Q: What is the target?

A: It is the UPF0235 protein FJW79_00780 from Actinomycetota, or possibly one domain of it. The site combines a helical stretch near the C-terminus, the tail beyond it, and nearby strand and loop residues.

Q: The target sequence is MAGMALPPEVVAPHPDGVVVTVWVVPGASRDEVVGRHGGALRVRVTAPADGGRANRAAAALVARALGGEGGTVISGRASRRKRVVVAGVSAAAAAMRLQSVIGDG

The starting nanobody is QVQLVESGGGLVQAGASLRLSCAASGSIYITELSVMGWYRQAPGKQRELVAAILTIAGDTNYADSVKGRFTISRDRAKNMVYLQMNSLKPEDTAVYYCNFNNWGGSPRLNSWGQGTQVTVSS

Co-folded model of the target and the binder:
């Protein structure tokens, strides 16, 4: 039974806070956290898909949603699927805040 | 597979109390990122969070509309989550759903119960 895939983590602990796996939709009509999409948090940003602007917008949006001090994309800068470090929030606190986001759907 | 069964709903007068229970069964894998919660949905409205609890740490979060009136708690040994609802108002009328979610590493995504009706008459 080797090779049975587990869903990727949406939230993981990080020394400075949390790492969040996100799926970023650029050029949207508004900034919003949409909900869970597989192993990622789906987010929409108004910023265009010119790598730096969408990345900064997505990181900021996720940091605000989780109540963190700031956000930084640490991988996936050229793809929609990204890893974002959000500072100043524990993984448990982030999980709690995400429950409010999922329930609004 | 986690199965959630709510109970304790009913018809009560404004000002009364009710206690909802949620029993979790099946293949339960609890981590520090596991959250249980109560949601409610009134007719024609979107489902909204009422209260949530971290299953291991016990930290809680409440919707502003229920703070001071509702208390969420859990019994980890029995895999139960409770919602004590005091000073009920007609606007609390809704179907109440139990939810379990594990945000880290778990193969489980999201589990919902079938709901229990709470009706508060004026």
């Amino acid at each position: 039974m080797a090779g049975m895939a587990l869903p990727p983590e949406v939230v993981a602990p990080h020394p400075d806070g949390v790492v969040v796996t996100v799926w970023v939709v650029p050029g949207a009509s508004r900034d919003e956290v949409v909900g869970r999409h597989g192993g990622a948090l789906r987010v929409r940003v108004t910023a265009p898909a010119d790598g730096g602007r969408a990345n900064r917008a997505a990181a900021a949006l996720v940091a605000r949603a989780l109540g963190g001090e700031g956000g930084t994309v640490i991988s996936g800068r050229a793809s929609r699927r990204k890893r974002v470090v959000v500072a100043g929030v524990s993984a448990a606190a982030a999980a709690m805040r995400l429950q409010s986001v999922i329930g609004d759907g | 597979q986690v199965q959630l069964v709510e109970s304790g709903g009913g018809l009560v007068q404004a000002g009364a109390s009710l206690r909802l229970s949620c029993a979790a069964s099946g293949s339960i894998y609890i981590t520090e990122l596991s959250v249980m919660g109560w949601y409610r949905q009134a007719p024609g409205k979107q489902r909204e969070l009422v209260a949530a609890i971290l299953t291991i740490a016990g930290d809680t979060n409440y919707a502003d509309s229920v703070k001071g009136r509702f208390t969420i708690s859990r019994d980890r040994a029995k895999n139960m989550v409770y919602l004590q609802m005091n000073s009920l108002k007609p606007e609390d009328t809704a179907v109440y759903y139990c939810n379990f979610n594990n945000w880290g590493g778990s193969p489980r995504l999201n589990s919902w119960g079938q709901g229990t009706q709470v009706t508060v008459s004026s």

How do they meet?

A: Binder L33, V35, L54 and N61 lie along the target helix, around A91, A92, A95, M96 and Q99. In CDR3, binder W103 nestles among target V10, V11, R36, A95, L98 and I102. Numbering is sequential along each chain, with no antibody scheme, and every swap is in the binder. Nothing here is measured; structures and binding effects alike are predictions.

Q: Assess whether W103F+S106L is likely to gain or lose affinity.

A: It is likely to lose a great deal, and cannot be placed reliably. Phenylalanine is smaller than tryptophan and lacks the ring NH available to bond with the backbone of target A95. That is a plausible cause, though S106, which grazes target P7, also changes.

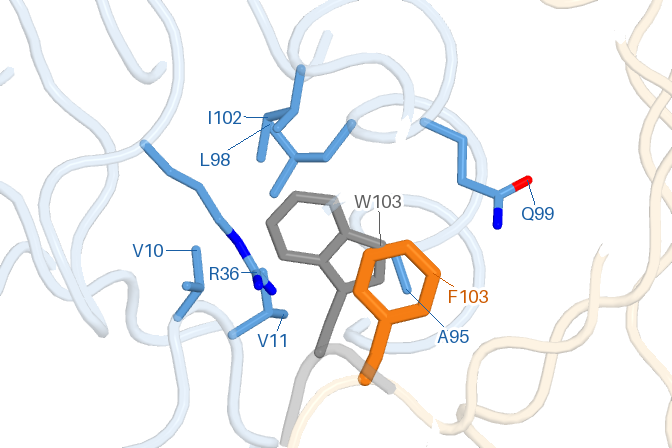
W103F beside target V10, V11, R36, A95, L98 and I102, with the old side chain gray, the new one orange and target residues blue. Each close-up shows one of several predicted models, with close polar atoms joined by dashes; the text follows the consensus of the predictions, so the two can differ.

Q: Does L33A+N61S weaken binding?

A: Yes, sharply in the prediction, with no dependable pose. L33 in CDR1 covers target V11, A91 and A95, while N61 in CDR2 rests on target M96. Shortening both may leave too little surface against the helix.

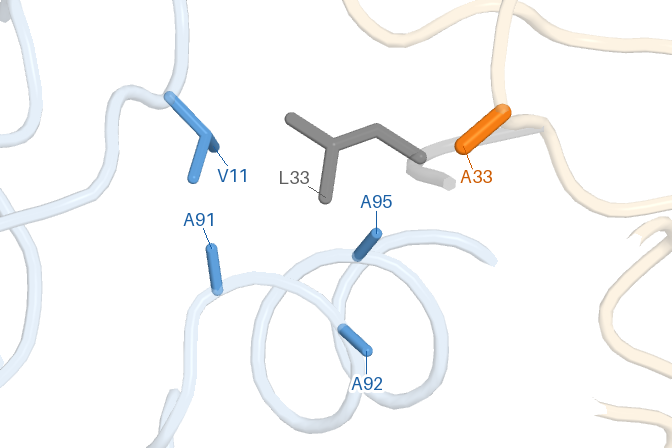
L33A overlaid on the incumbent's pose, near target V11, A91, A92 and A95.

Q: If we make A52K+L54M+N61M, do we lose affinity?

A: Yes, predicted affinity falls steeply and the pose is uncertain. All three CDR2 positions border target M96. A long, charged lysine may fit poorly beside that nonpolar side chain, but the swaps cannot be separated.

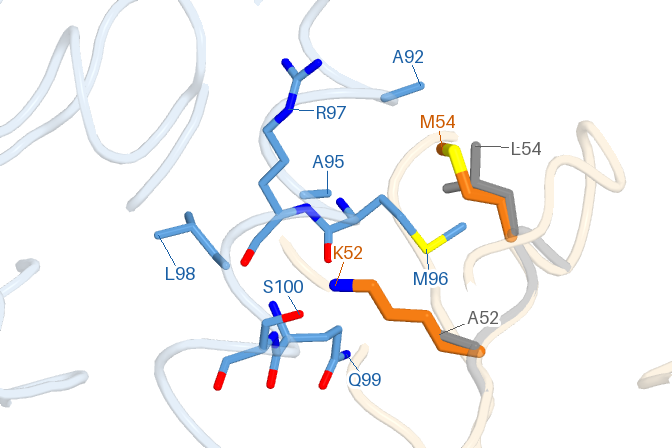
L54M and A52K overlaid on the incumbent's pose, near target A92, M96, Q99 and S100.

Q: What is your verdict on E32D+I56L: help, hindrance or neither?

A: A predicted help, so this mutant becomes the incumbent. E32 in CDR1 only brushes target A92, and neither D32 nor either residue at CDR2 position 56 holds a steady contact. Binder L33 picks up target A92, while L54 loses it and N61 leaves target M96. These shifts do not explain the gain.

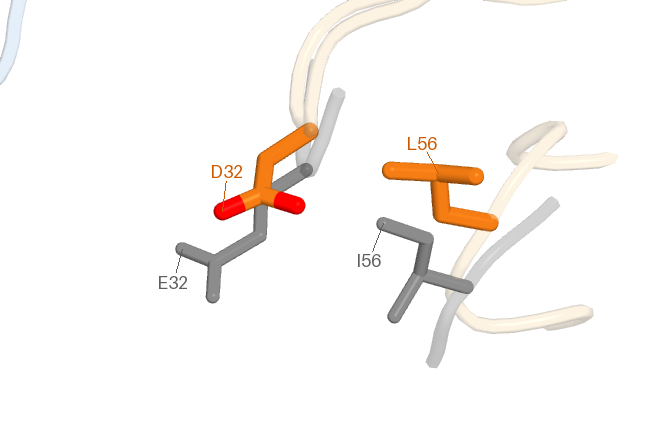
E32D and I56L, with no target residue near enough to draw.

Q: Is complex formation favoured or disfavoured by V35I+W103L+P107L?

A: Strongly disfavoured in the model, which finds no convincing arrangement. V35 sits against target A95, M96 and Q99; P107 has no lasting contact. Leucine offers neither the broad ring nor the NH of W103, which again makes that position a suspect.

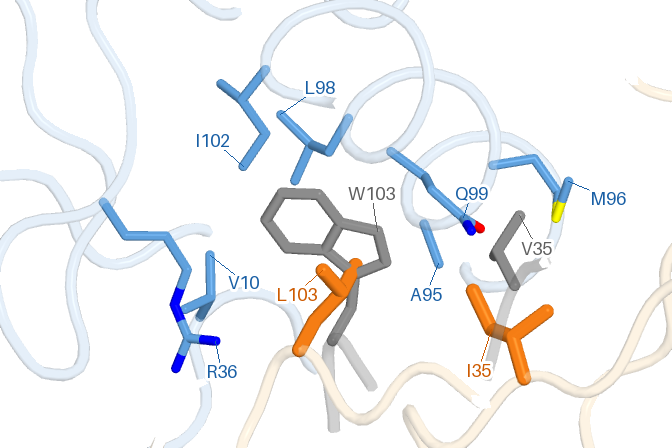
W103L and V35I near target V10, R36, A95, M96, L98, Q99 and I102.

Q: Is D59R+G104L likely to gain or lose affinity?

A: Likely to lose heavily, with the pose unresolved. D59 in CDR2 skims target M96, and G104 skims target E9 and V11. One swap reverses a charge; the other adds bulk beside W103, where the loop may need glycine's flexibility.

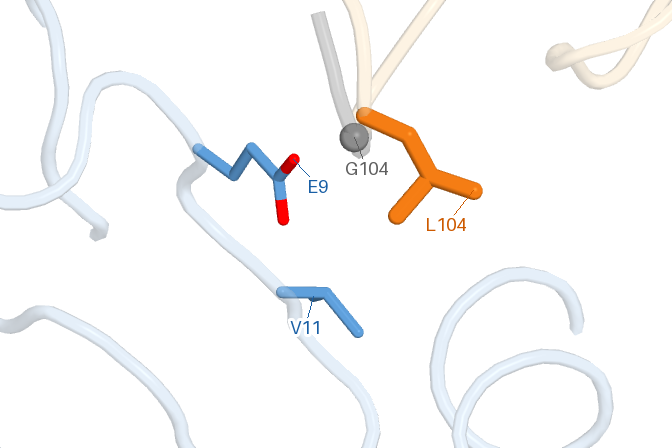
G104L overlaid on the incumbent's pose, near target E9 and V11.

Q: Does V35Y+N99H weaken binding?

A: Yes, a large loss is predicted, and no placement is trustworthy. V35 already lies against the target helix, and N99 in CDR3 just reaches target Q99. Two rings may overcrowd that space.

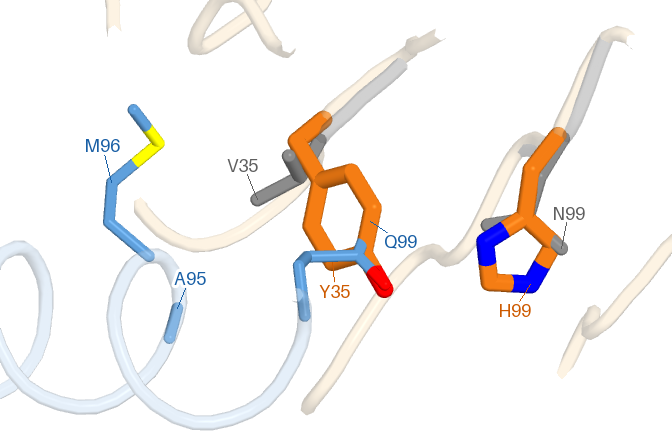
V35Y and N99H overlaid on the incumbent's pose, near target A95, M96 and Q99.

Q: If we make L33T+R108Y+N110T, do we lose affinity?

A: No, we are predicted to gain it, and all three swaps carry forward. In CDR3, R108 has no stable contact, whereas Y108 lies against target V10 and R36 and hydrogen-bonds to R36. T110 also settles against that arginine, which N110 only grazes. Trading a positive charge for an aromatic ring there plausibly helps, though no swap is isolated.

The smaller T33 touches target A91 and A95, where L33 meets V11, A91 and A92. Binder L54 and N61 regain target A92 and M96 respectively, while V35 loses M96 and N102 loses its backbone bond to R36.

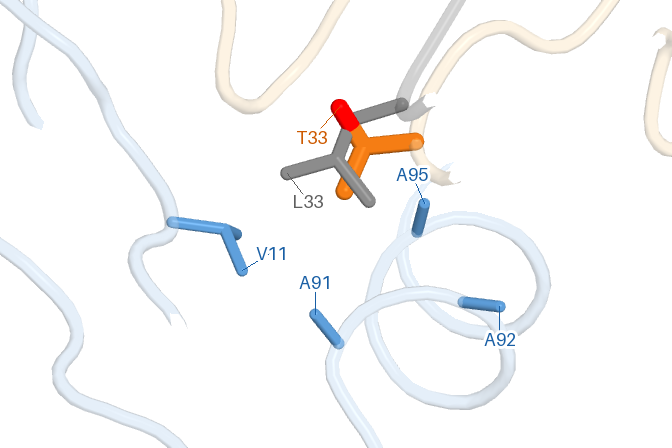
L33T near target V11, A91, A92 and A95.

Q: Is D32E+T55L a help, a hindrance or neither?

A: A help in the prediction, making this the incumbent. The restored E32 lightly touches target P13, A91 and A92, while D32 brushes only A92. CDR2 position 55 has no steady contact either way, so the contacts offer little explanation. With the aspartate reversed, its earlier gain is no evidence of a firm preference.

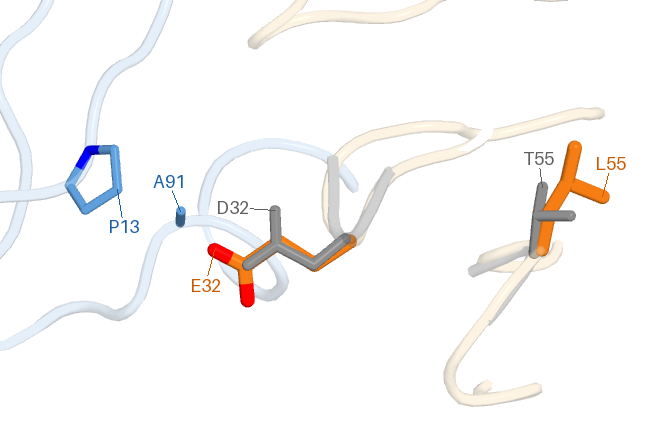
D32E and T55L, with target P13 and A91.

Q: Does L54M+N61Q favour or disfavour complex formation?

A: It is predicted to disfavour it greatly, leaving the pose in doubt. L54 covers target A92 and M96, and N61 now both rests on M96 and hydrogen-bonds to target S100. Longer, more flexible replacements may spoil that fit.

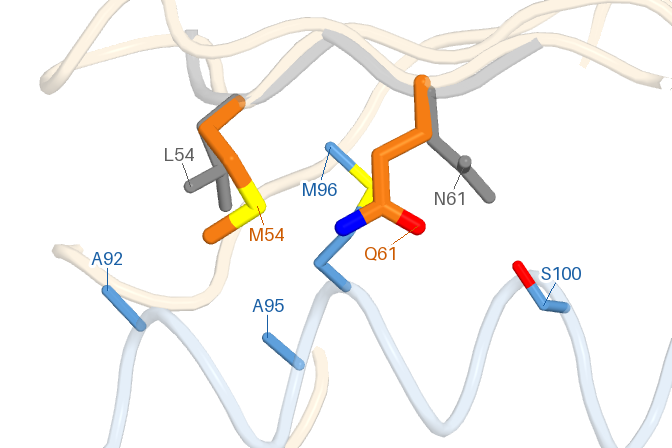
N61Q and L54M overlaid on the incumbent's pose, near target A92, A95, M96 and S100.

Q: Assess T60R+N61D+G104L: a likely gain or loss?

A: A likely loss, and a large one. Position 60 in CDR2 still skims target M96. D61 keeps its contact with M96 but lacks the bond to target S100. L104 presses on target A12 and P13, while binder W103 loses its hydrogen bonds to target Q99 and the A95 backbone. The leucine may be nudging its neighbour out of position.

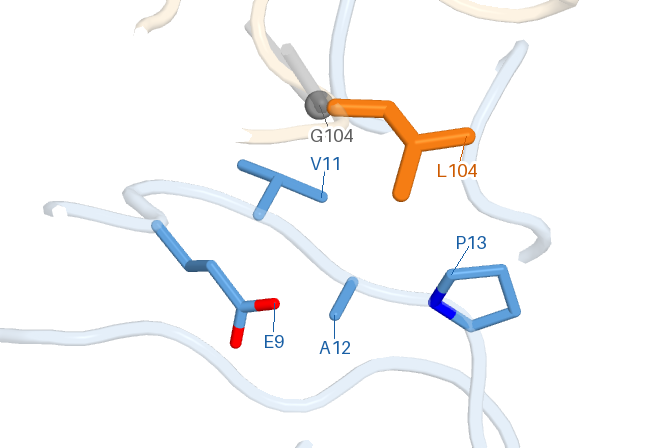
G104L near target E9, V11, A12 and P13.

Q: Does T33A+L54W weaken binding?

A: Yes, severely according to the model, which settles on no reliable pose. Alanine trims the side chain meeting target A91 and A95, while tryptophan adds bulk against target A92 and M96. Either could upset the fit along the helix.

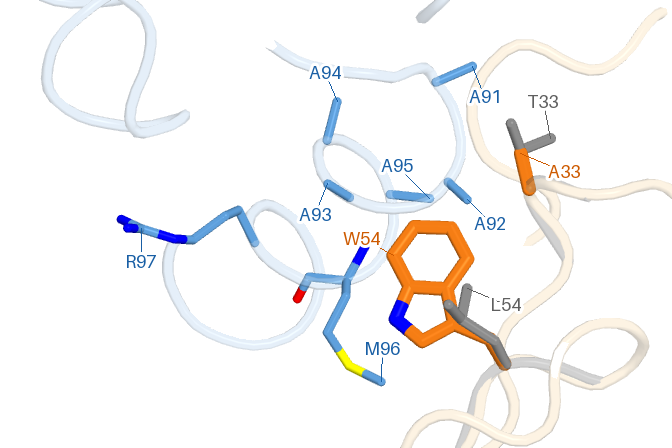
L54W and T33A overlaid on the incumbent's pose, beside target A91 through R97.

Q: If we make A52V+L54T+G105E, do we lose affinity?

A: Yes, predicted affinity falls. V52 keeps the contact with target M96, but the shorter T54 no longer reaches target A92. In CDR3, E105 puts a negative charge near target E9, which glycine merely brushes, so repulsion may contribute. Binder N61 loses its packing on target M96, and Y108 on V10 and R36. New contacts from binder N101, W103 and L109 apparently do not compensate.

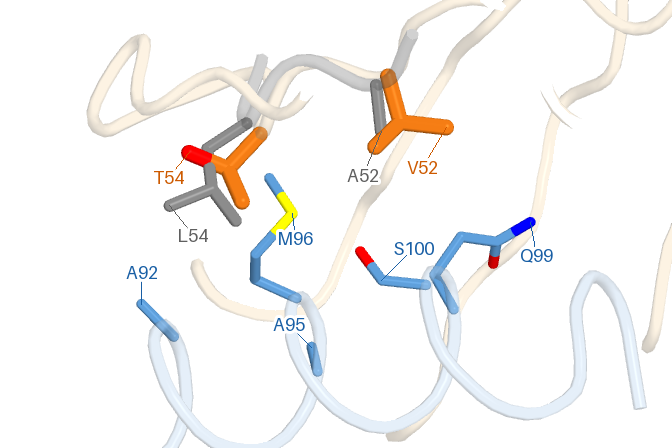
A52V and L54T near target A92, A95, M96, Q99 and S100.

Q: What is the verdict on I53W+N99S?

A: A major predicted hindrance. Binder N99 now hydrogen-bonds to target Q99, and the shorter serine loses that contact, although binder T110 gains a bond to target R36. CDR2 position 53 only grazes target M96 either way, but tryptophan could also strain the nanobody's own packing.

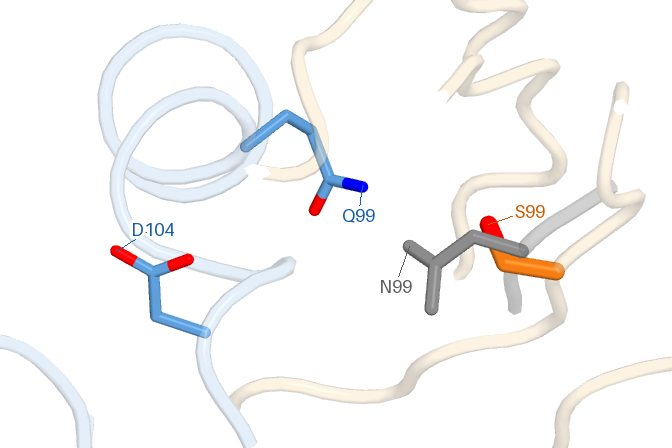
N99S near target Q99 and D104.

Q: Is complex formation favoured by L54M+G104L?

A: No, it is strongly disfavoured in the prediction. M54 preserves leucine's contacts with target A92 and M96. L104 leans on target P13, and binder Y108 loses target V10. Every mutant carrying G104L fares badly, suggesting that this loop needs glycine, but so does every one carrying L54M, and neither appears alone.

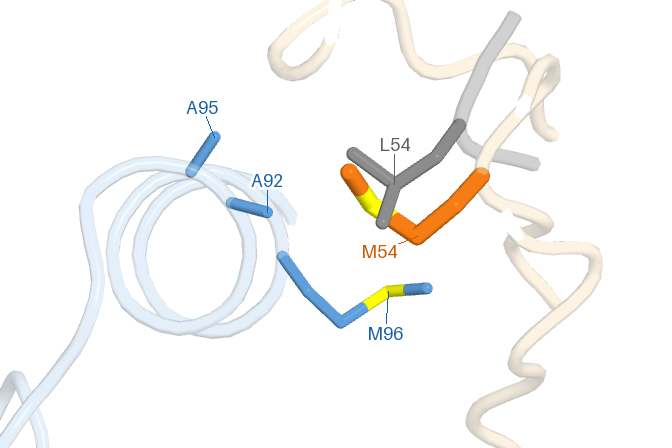
L54M near target A92, A95 and M96.

Q: Is V35I+S106D likely to gain or lose affinity?

A: Likely to lose it. I35 keeps target Q99 but trades A95 for M96. D106 touches target P7 but lacks the hydroxyl with which serine now bonds to its backbone. Binder Y108 loses its packing on target V10 and R36, and W112 on target D104. Those losses seem to outweigh new contacts from binder E32, N102 and P107.

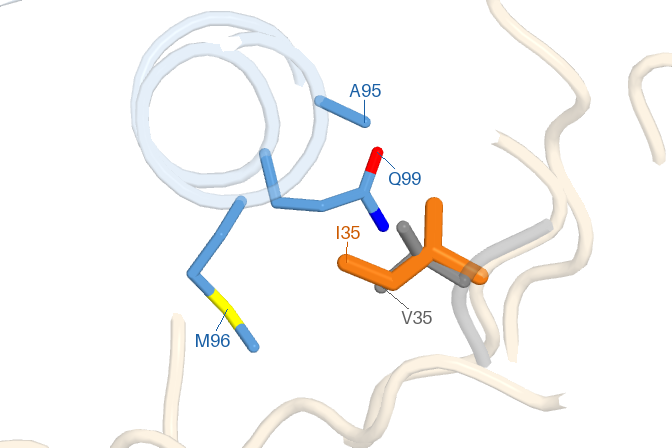
V35I near target A95, M96 and Q99.

Q: Does I53V+N101D+S106I weaken binding?

A: Yes, greatly in the prediction, with no credible pose. I53 hardly meets target M96, but N101 in CDR3 hydrogen-bonds to target Q99 and S106 to the backbone of target P7. Neither aspartate nor isoleucine has a side-chain donor, which may explain the loss.

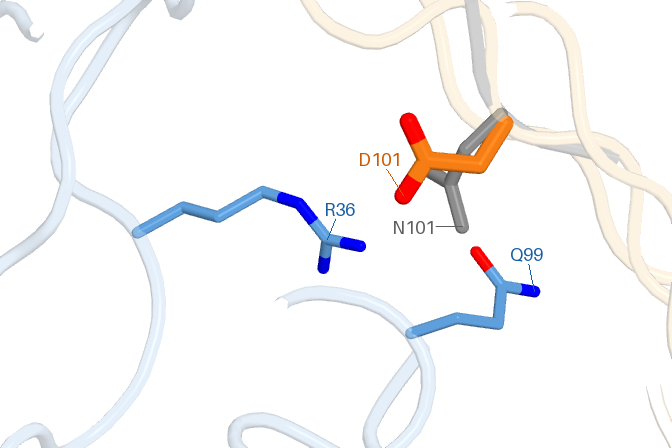
N101D overlaid on the incumbent's pose, near target R36 and Q99.

Q: Which design is best overall?

A: The incumbent from D32E+T55L, which differs from the start by L33T+T55L+I56L+R108Y+N110T. It is predicted to bind far better than the start, with moderate confidence in its interface.

Its sequence is QVQLVESGGGLVQAGASLRLSCAASGSIYITETSVMGWYRQAPGKQRELVAAILLLAGDTNYADSVKGRFTISRDRAKNMVYLQMNSLKPEDTAVYYCNFNNWGGSPYLTSWGQGTQVTVSS

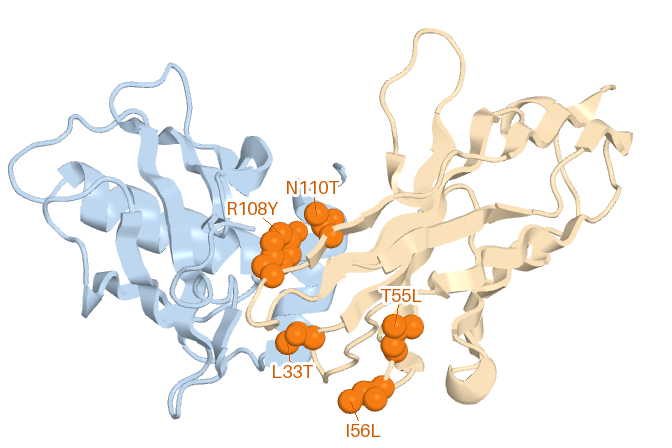
The final complex, target pale blue and binder pale orange, with side chains that differ from the start as orange spheres.

Q: What does this target want from a binder?

A: The predictions favour tryptophan at binder 103, set among target V10, R36, A95, L98 and I102, with its backbone paired to V10 and V11. They favour glycine at 104 and tyrosine at 108, facing target V10 and R36.

Along the target helix they favour modest side chains: binder T33, V35, A52 and L54. Binder N61, N99, N101 and S106 supply hydrogen bonds to target S100, Q99 and the P7 backbone. Framework Y39, L49 and W112 meet the helix end and tail, but are never varied.

The predictions argue against replacing W103, adding bulk at 104 or against the helix, shrinking 33 to alanine, removing those hydrogen-bond donors, and placing an acid near target E9. Since every mutant combines swaps, each preference remains an inference.